# Shaping a minibinder against a DUF6932 protein

The target is a DUF6932 family protein from the cyanobacterium Dolichospermum circinale, and the sequence shown may be one domain of it. The site consists mostly of loops, where prolines and aromatic rings lie among polar and charged residues.

Target sequence: MIFTFNQNGNLLPGIHLTNWEEIEEYLAYNKRRKNLLSGLKQGCEILKQCGCHRIYIGGSFVTTKRLPNDFDVCWEDDEVDFKLLKELDPVLHPSSRRSAQKNKYGWEFSIANNTFEDPFTTCLEFFQQDRNGNIKGIVVVDL

The binder has 63 residues and meets the site with two helices.

Starting design: MTLPEQILAYKYRLEELAIRMERIRENPNATGEEREEFDRLFAESRRVRSQLARAKAELAAQQ

This is the structural model for those sequences.
Amino acid sequence: MIFTFNQNGNLLPGIHLTNWEEIEEYLAYNKRRKNLLSGLKQGCEILKQCGCHRIYIGGSFVTTKRLPNDFDVCWEDDEVDFKLLKELDPVLHPSSRRSAQKNKYGWEFSIANNTFEDPFTTCLEFFQQDRNGNIKGIVVVDL
Amino acid sequence: MTLPEQILAYKYRLEELAIRMERIRENPNATGEEREEFDRLFAESRRVRSQLARAKAELAAQQ
């Protein structure tokens, strides 16, 4: 099994490479998680069509929490066509409110290298911390 | 300006841009002019992120 959780229910520190098949098999074990995965894959398919090659999945979905309640994904934008993204689905465009993304897909989509809360922390770095600031693991999927 | 000072300046510029973009993003009544401003701020933020990445790579290469 590729997913190793500590006693707090978090992935061990690091960025763990996985794929949709492993996520579905080992993380999508109930209806709540299956619905979350479905929404995530729909949003990621649009990002892929626009040139996104990699996404990072964080939040309680990648923990032992049976009913996840925070749904964070970040994506690499360096090769993304933002004009095409706005045409295909403006909800995923960075100008869209995060609540609109959550309503449509069940997830908040953030650009991985954007700053988060301060100039010293990226979204990708922030998602590798628990609420006490301790380091936790995150997963990565190549699209 | 030294590479560490440049890196810090880029990070603060990115935060400034993010604050301005968030203000527009969270306004459901943003005008077309404000949405155009968002696009200009976003384009600048991407350029600054590229500058930051290059500066970080240059600093790492000095070690």

All structures and outcomes here are computed, not measured, with each effect on binding read from a model of the complex and how its interface scores. Each trial edits the template, meaning the best design so far, and is compared with it.

## The target's charged residues and proline-bearing loops

Trial 1. What happens with R to N at position 25, in helix 1, and R to Y at position 49, in helix 2?

Prediction: The modelled interface deteriorates sharply. In the template, R25 lies against target S96 and R97 and hydrogen-bonds to the backbone of P94, while R49 forms a salt bridge with target D77 and touches N113 and N114. The edited binder cannot be placed reliably, so neither edit can be singled out.

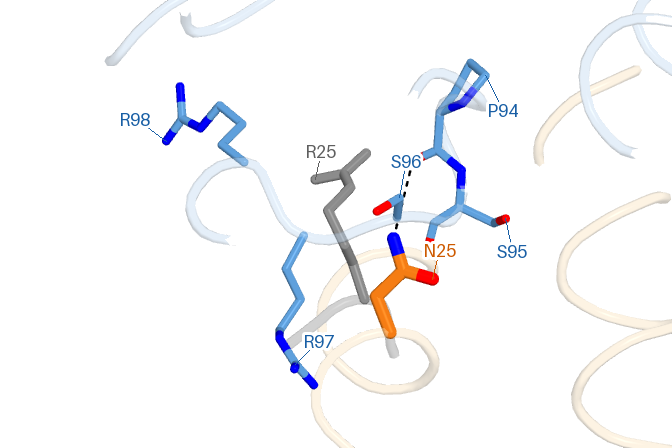
R to N at position 25 near target P94 to R98, with the old side chain gray, the new one orange and target residues blue. These views use one predicted model apiece and draw its polar contacts as dashes; the text counts only contacts that most of the models share.

Trial 2. How does the binder fare with E to L at position 15, in helix 1?

Prediction: It scores above the template. The glutamate rests against target D118 and P119, and leucine keeps both contacts while adding T115. A nonpolar side chain probably suits the proline ring, and it removes a negative charge from beside an aspartate. L15 is carried forward.

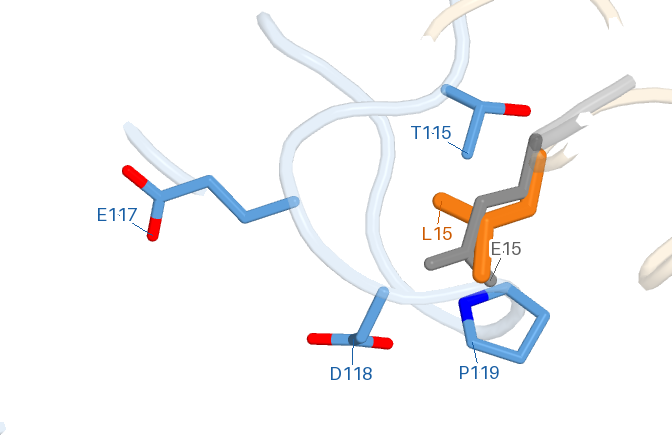
E to L at position 15, with target T115, E117, D118 and P119.

Trial 3. What about E to P at position 22 with R to E at position 25, both in helix 1?

Prediction: The pair is predicted to impair binding severely. Binder E22 normally pairs with target R98, and R25 touches target P94 and S96. No dependable arrangement emerges for the variant. Proline may distort the helix, though its effect is not separated from the charge reversal.

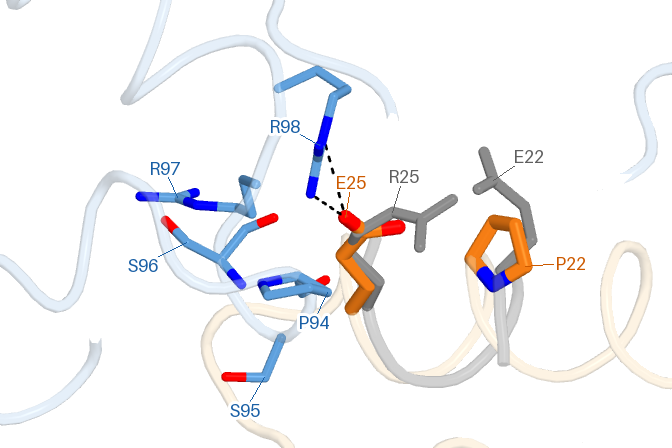
R to E at position 25 and E to P at position 22, beside target P94 to R98.

Trial 4. In helix 2, what follows from F to L at position 38 and R to N at position 49?

Prediction: The design scores far below the template. It gives up a ring that covers target P94 and S95, along with the charge that pairs with target D77. Its placement is too uncertain to show what the shorter side chains do.

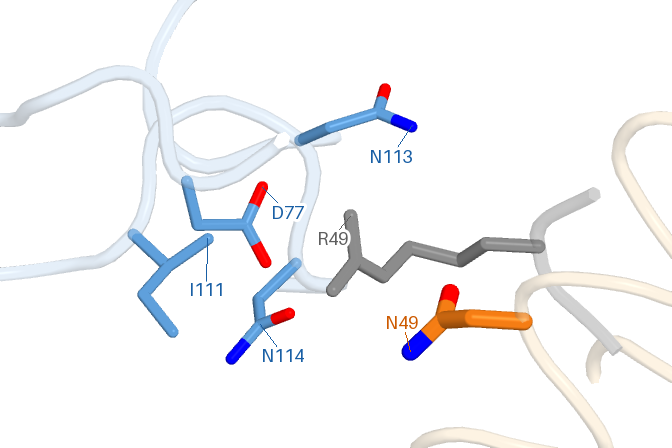
R to N at position 49, with target D77, I111, N113 and N114.

## The middle of helix 2

Trial 5. What does F to L at position 42 do?

Prediction: The modelled interaction gets weaker. Binder F42 spans target F82, P94 and I111, whereas leucine reaches only F82 and P94. Both side chains are hydrophobic, so size and shape seem to matter in this patch. The template keeps F42.

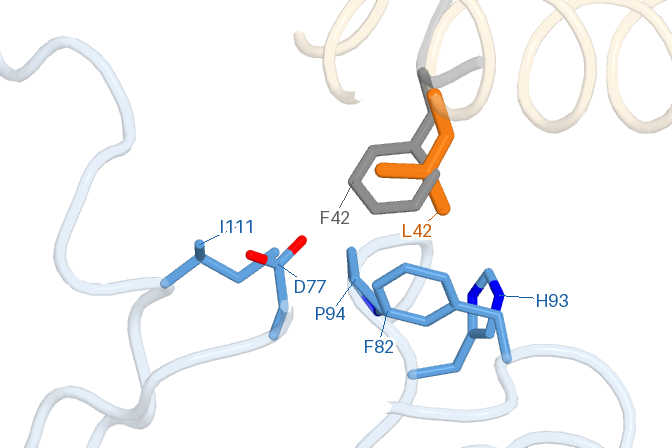
F to L at position 42, with target F82, P94 and I111.

Trial 6. Where do F to W at position 38 and S to N at position 45 lead?

Prediction: The modelled interface improves. The larger ring stays on target P94 and S95 and extends to H93. Binder N45 hydrogen-bonds to target N114, where serine has no lasting contact. Either gain could be responsible, and together they apparently outweigh lost salt bridges to target K86 and R98. Both edits join the template.

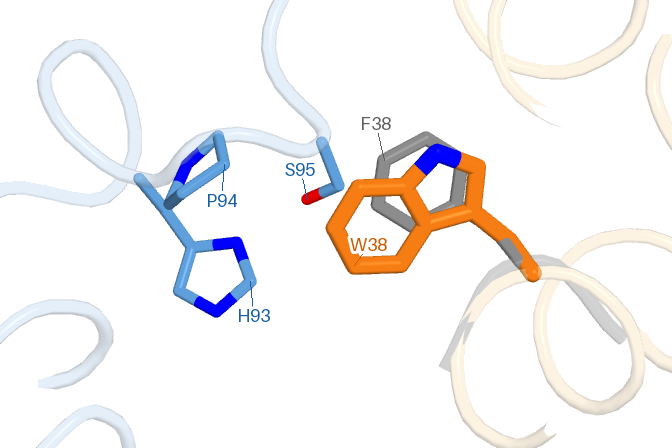
F to W at position 38, with target H93, P94 and S95.

## Helix 1 and the charged positions of helix 2

Trial 7. What comes of combining K to H at position 11 and E to M at position 22, in helix 1, with E to R at position 37 and L to M at position 41, in helix 2?

Prediction: The combination is predicted to improve binding. Like the lysine, H11 lies against target P119 and F120, but it adds a hydrogen bond to the P119 backbone. Binder M22 gives up the salt bridge to target R98, and positions 37 and 41 make no consistent contact before or after. The new hydrogen bond is a plausible cause, but no variant isolates it. All four edits are carried forward.

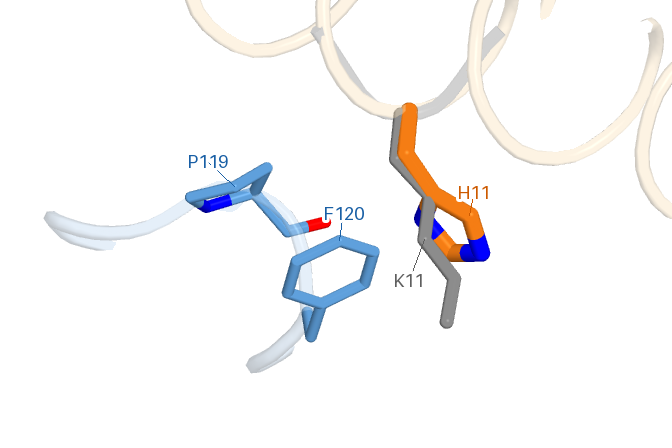
K to H at position 11, with target P119 and F120.

Trial 8. How does helix 1 respond to R to Y at position 25 and E to W at position 26?

Prediction: The modelled interaction gets much weaker. Y25 touches target S95 through R97, and W26 leans on R97, but the glutamate's salt bridge to R97 and hydrogen bond to the R98 backbone disappear. Farther along, binder Y12 loses target P119 and F120, suggesting that the bulky rings shift the helix.

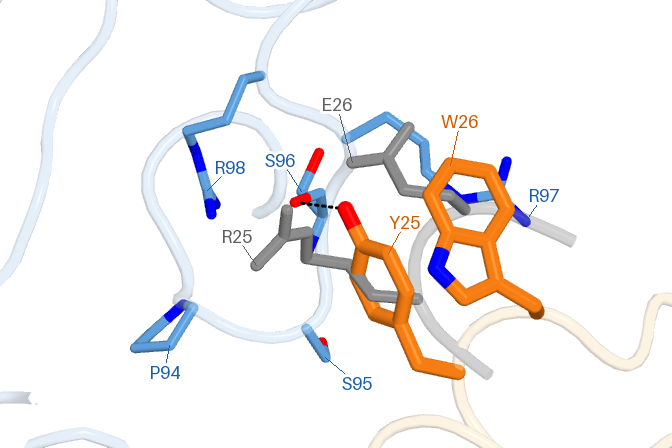
R to Y at position 25 and E to W at position 26, beside target P94 to R98.

Trial 9. What is the effect of R to H at position 46, in helix 2?

Prediction: The design scores about level with the template. Both side chains rest on target F82. Histidine adds a hydrogen bond to target D77, while binder R49 loses one to target N113, so the changes may cancel. R46 stays.

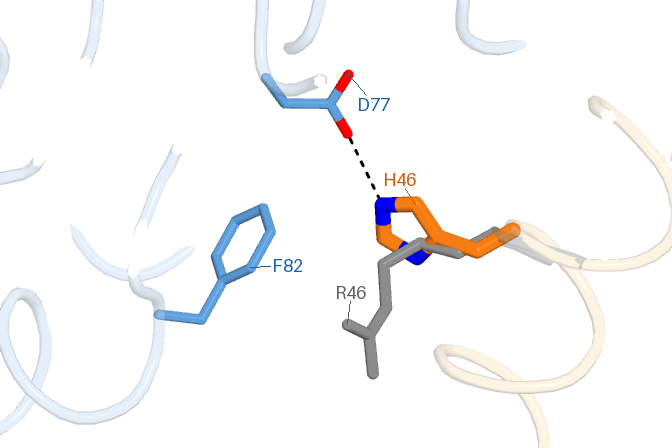
R to H at position 46, with target D77 and F82.

Trial 10. And E to L at position 26, in helix 1?

Prediction: The modelled interface deteriorates greatly. Leucine holds target R97 only through a backbone hydrogen bond, without the glutamate's salt bridge or its bond to the R98 backbone. Binder L15 also slips from target T115 and D118. The swap that helps at position 15 probably hurts here because this glutamate faces arginines instead of an aspartate.

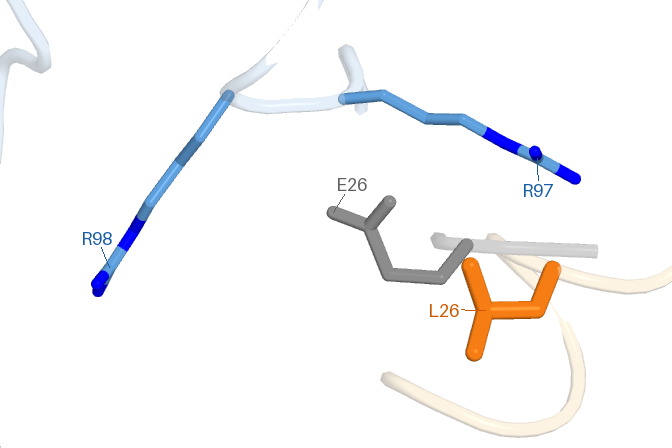
E to L at position 26, with target R97 and R98.

Trial 11. What does a charge reversal in helix 2, R to E at position 49, bring?

Prediction: The modelled interaction is essentially unchanged. Glutamate keeps a hydrogen bond to target N114, but the salt bridge with target D77 gives way to neighboring like charges. Binder E26 also loses its salt bridge, and N45 its hydrogen bond. The contacts do not explain this tolerance. The template retains R49.

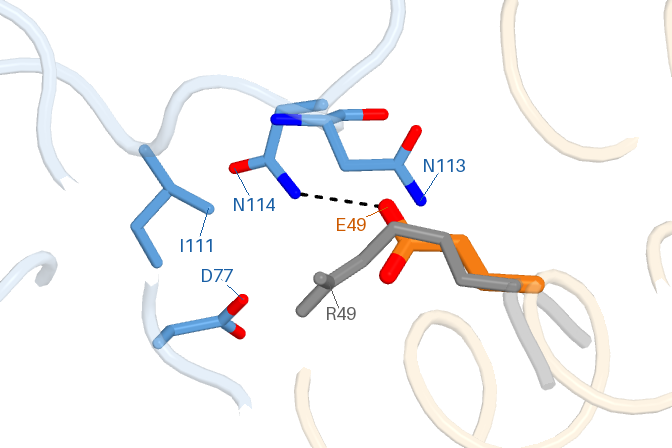
R to E at position 49, with target D77, N113 and N114.

## The target's F82 patch and the stretch from H93 to R98

Trial 12. How does F to V at position 42, in helix 2, compare with the template?

Prediction: It scores far below. Valine keeps target F82 but loses both P94 and I111, and binder E26 comes away from target R97 and R98. The short, branched side chain apparently cannot bridge the patch.

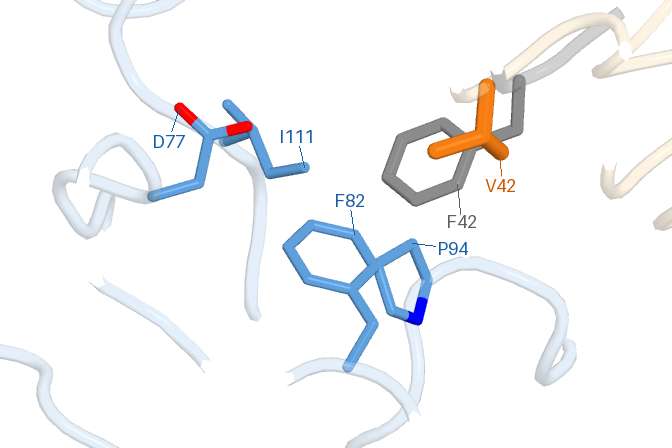
F to V at position 42, with target F82, P94 and I111.

Trial 13. What if helix 1 takes E to K at position 26?

Prediction: This edit is predicted to impair binding. As with leucine, the glutamate's links to target R97 and R98 are reduced to a backbone hydrogen bond with R97. Lysine costs less than leucine despite its positive charge, so the missing glutamate contacts seem a better explanation than repulsion.

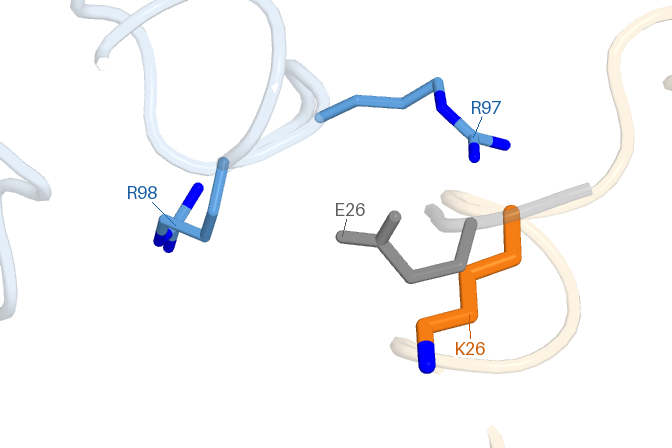
E to K at position 26, with target R97 and R98.

Trial 14. What results from L to R at position 8, in helix 1, together with F to I at position 42, in helix 2?

Prediction: The modelled interaction gets far weaker. Binder L8 sits against target F120, which arginine only grazes. Isoleucine, like valine, keeps target F82 while losing P94 and I111. Hydrophobic packing thins in both places, and either loss may contribute.

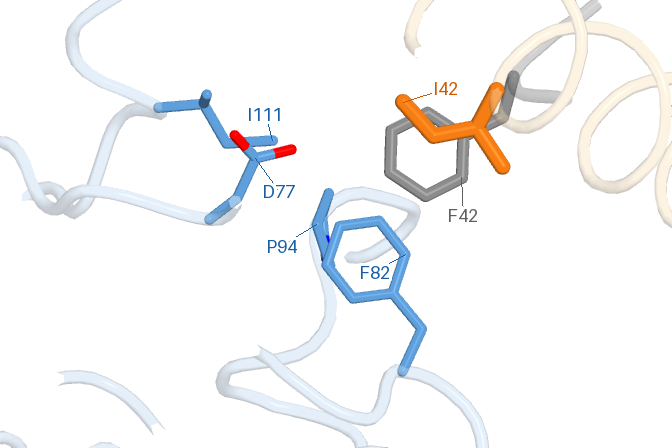
F to I at position 42, with target F82, P94 and I111.

Trial 15. How do R to E at position 25, in helix 1, and P to D at position 28, in the binder's loop, play out?

Prediction: The modelled interface deteriorates. D28 gains a salt bridge with target R97, which the proline hardly reaches. However, E25 keeps only target S95, losing S96 and R98, and binder L15 loses target T115 and D118. Matching charges apparently fails to repay the lost packing.

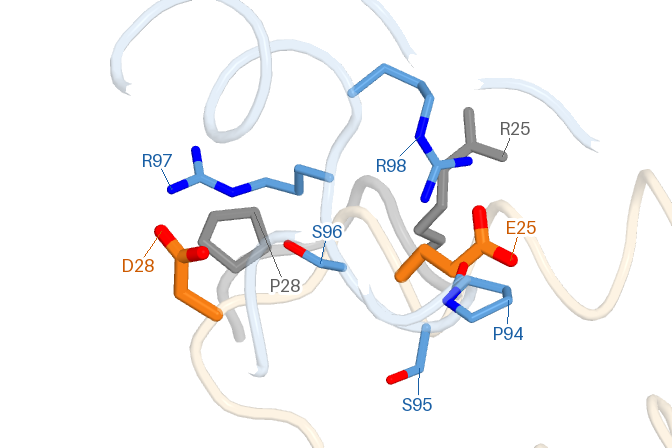
R to E at position 25 and P to D at position 28, beside target P94 to R98.

Trial 16. What happens with R to D at position 25, in helix 1, and W to Q at position 38, in helix 2?

Prediction: The design scores far below the template. D25 forms backbone-mediated hydrogen bonds with target R97 but loses the arginine's contact with R98. Q38 touches target S95 alone, letting go of H93 and P94, and binder E26 loses its salt bridge. Removing the ring is a likely contributor, though the two edits cannot be separated.

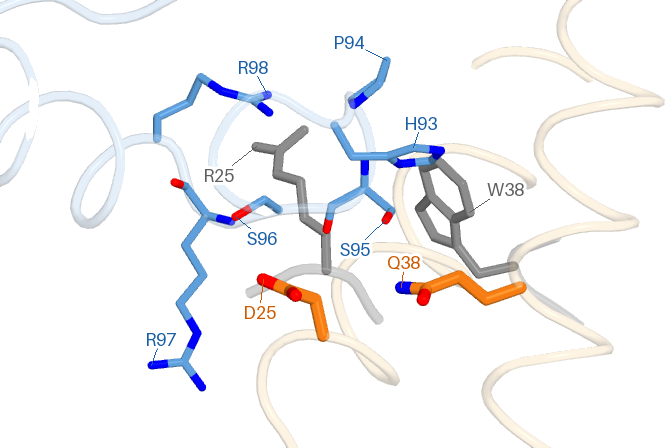
R to D at position 25 and W to Q at position 38, beside target H93 to R98.

## The whole interface

The best design is the one from trial 7, which scores far above the start. It carries L15 from trial 2, W38 and N45 from trial 6, and its own H11, M22, R37 and M41.

Final design: MTLPEQILAYHYRLLELAIRMMRIRENPNATGEERERWDRMFAENRRVRSQLARAKAELAAQQ

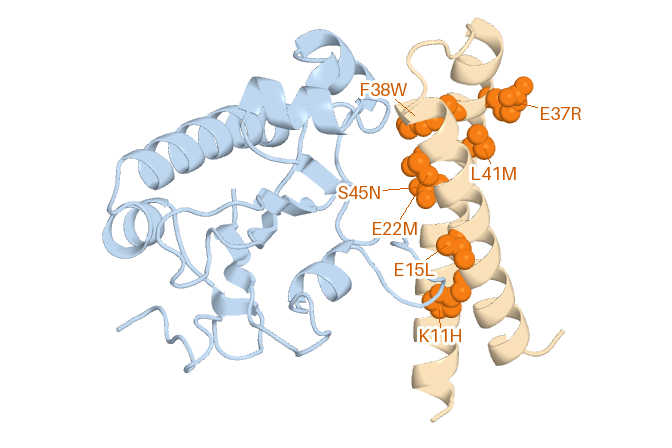
The final complex, with the target pale blue, the binder pale orange and side chains that differ from the start as orange spheres.

So what does this target want from a binder? On helix 2, the predictions favor aromatic rings: F42 across target F82, P94 and I111, and W38 over target H93 to S95. The benefit of W38 is seen only together with N45, a polar partner for target N114. Positions 46 and 49 appear more forgiving, accepting histidine and glutamate respectively.

On helix 1, they favor nonpolar L15 beside target T115 and P119, and acidic E26 facing target R97 and R98. Binder L8, H11 and Y12 cover the target's P119 and F120 patch, although none is tested alone. Binder R25 seems worth keeping despite the like charge of target R98, since every design that replaces it scores lower, though always with a second edit.

The predictions argue against aliphatic side chains at position 42 and against giving up the glutamate at position 26. More tentatively, because the evidence comes from paired edits, they disfavor losing the ring at 38, placing a charge at 8, or putting proline inside helix 1.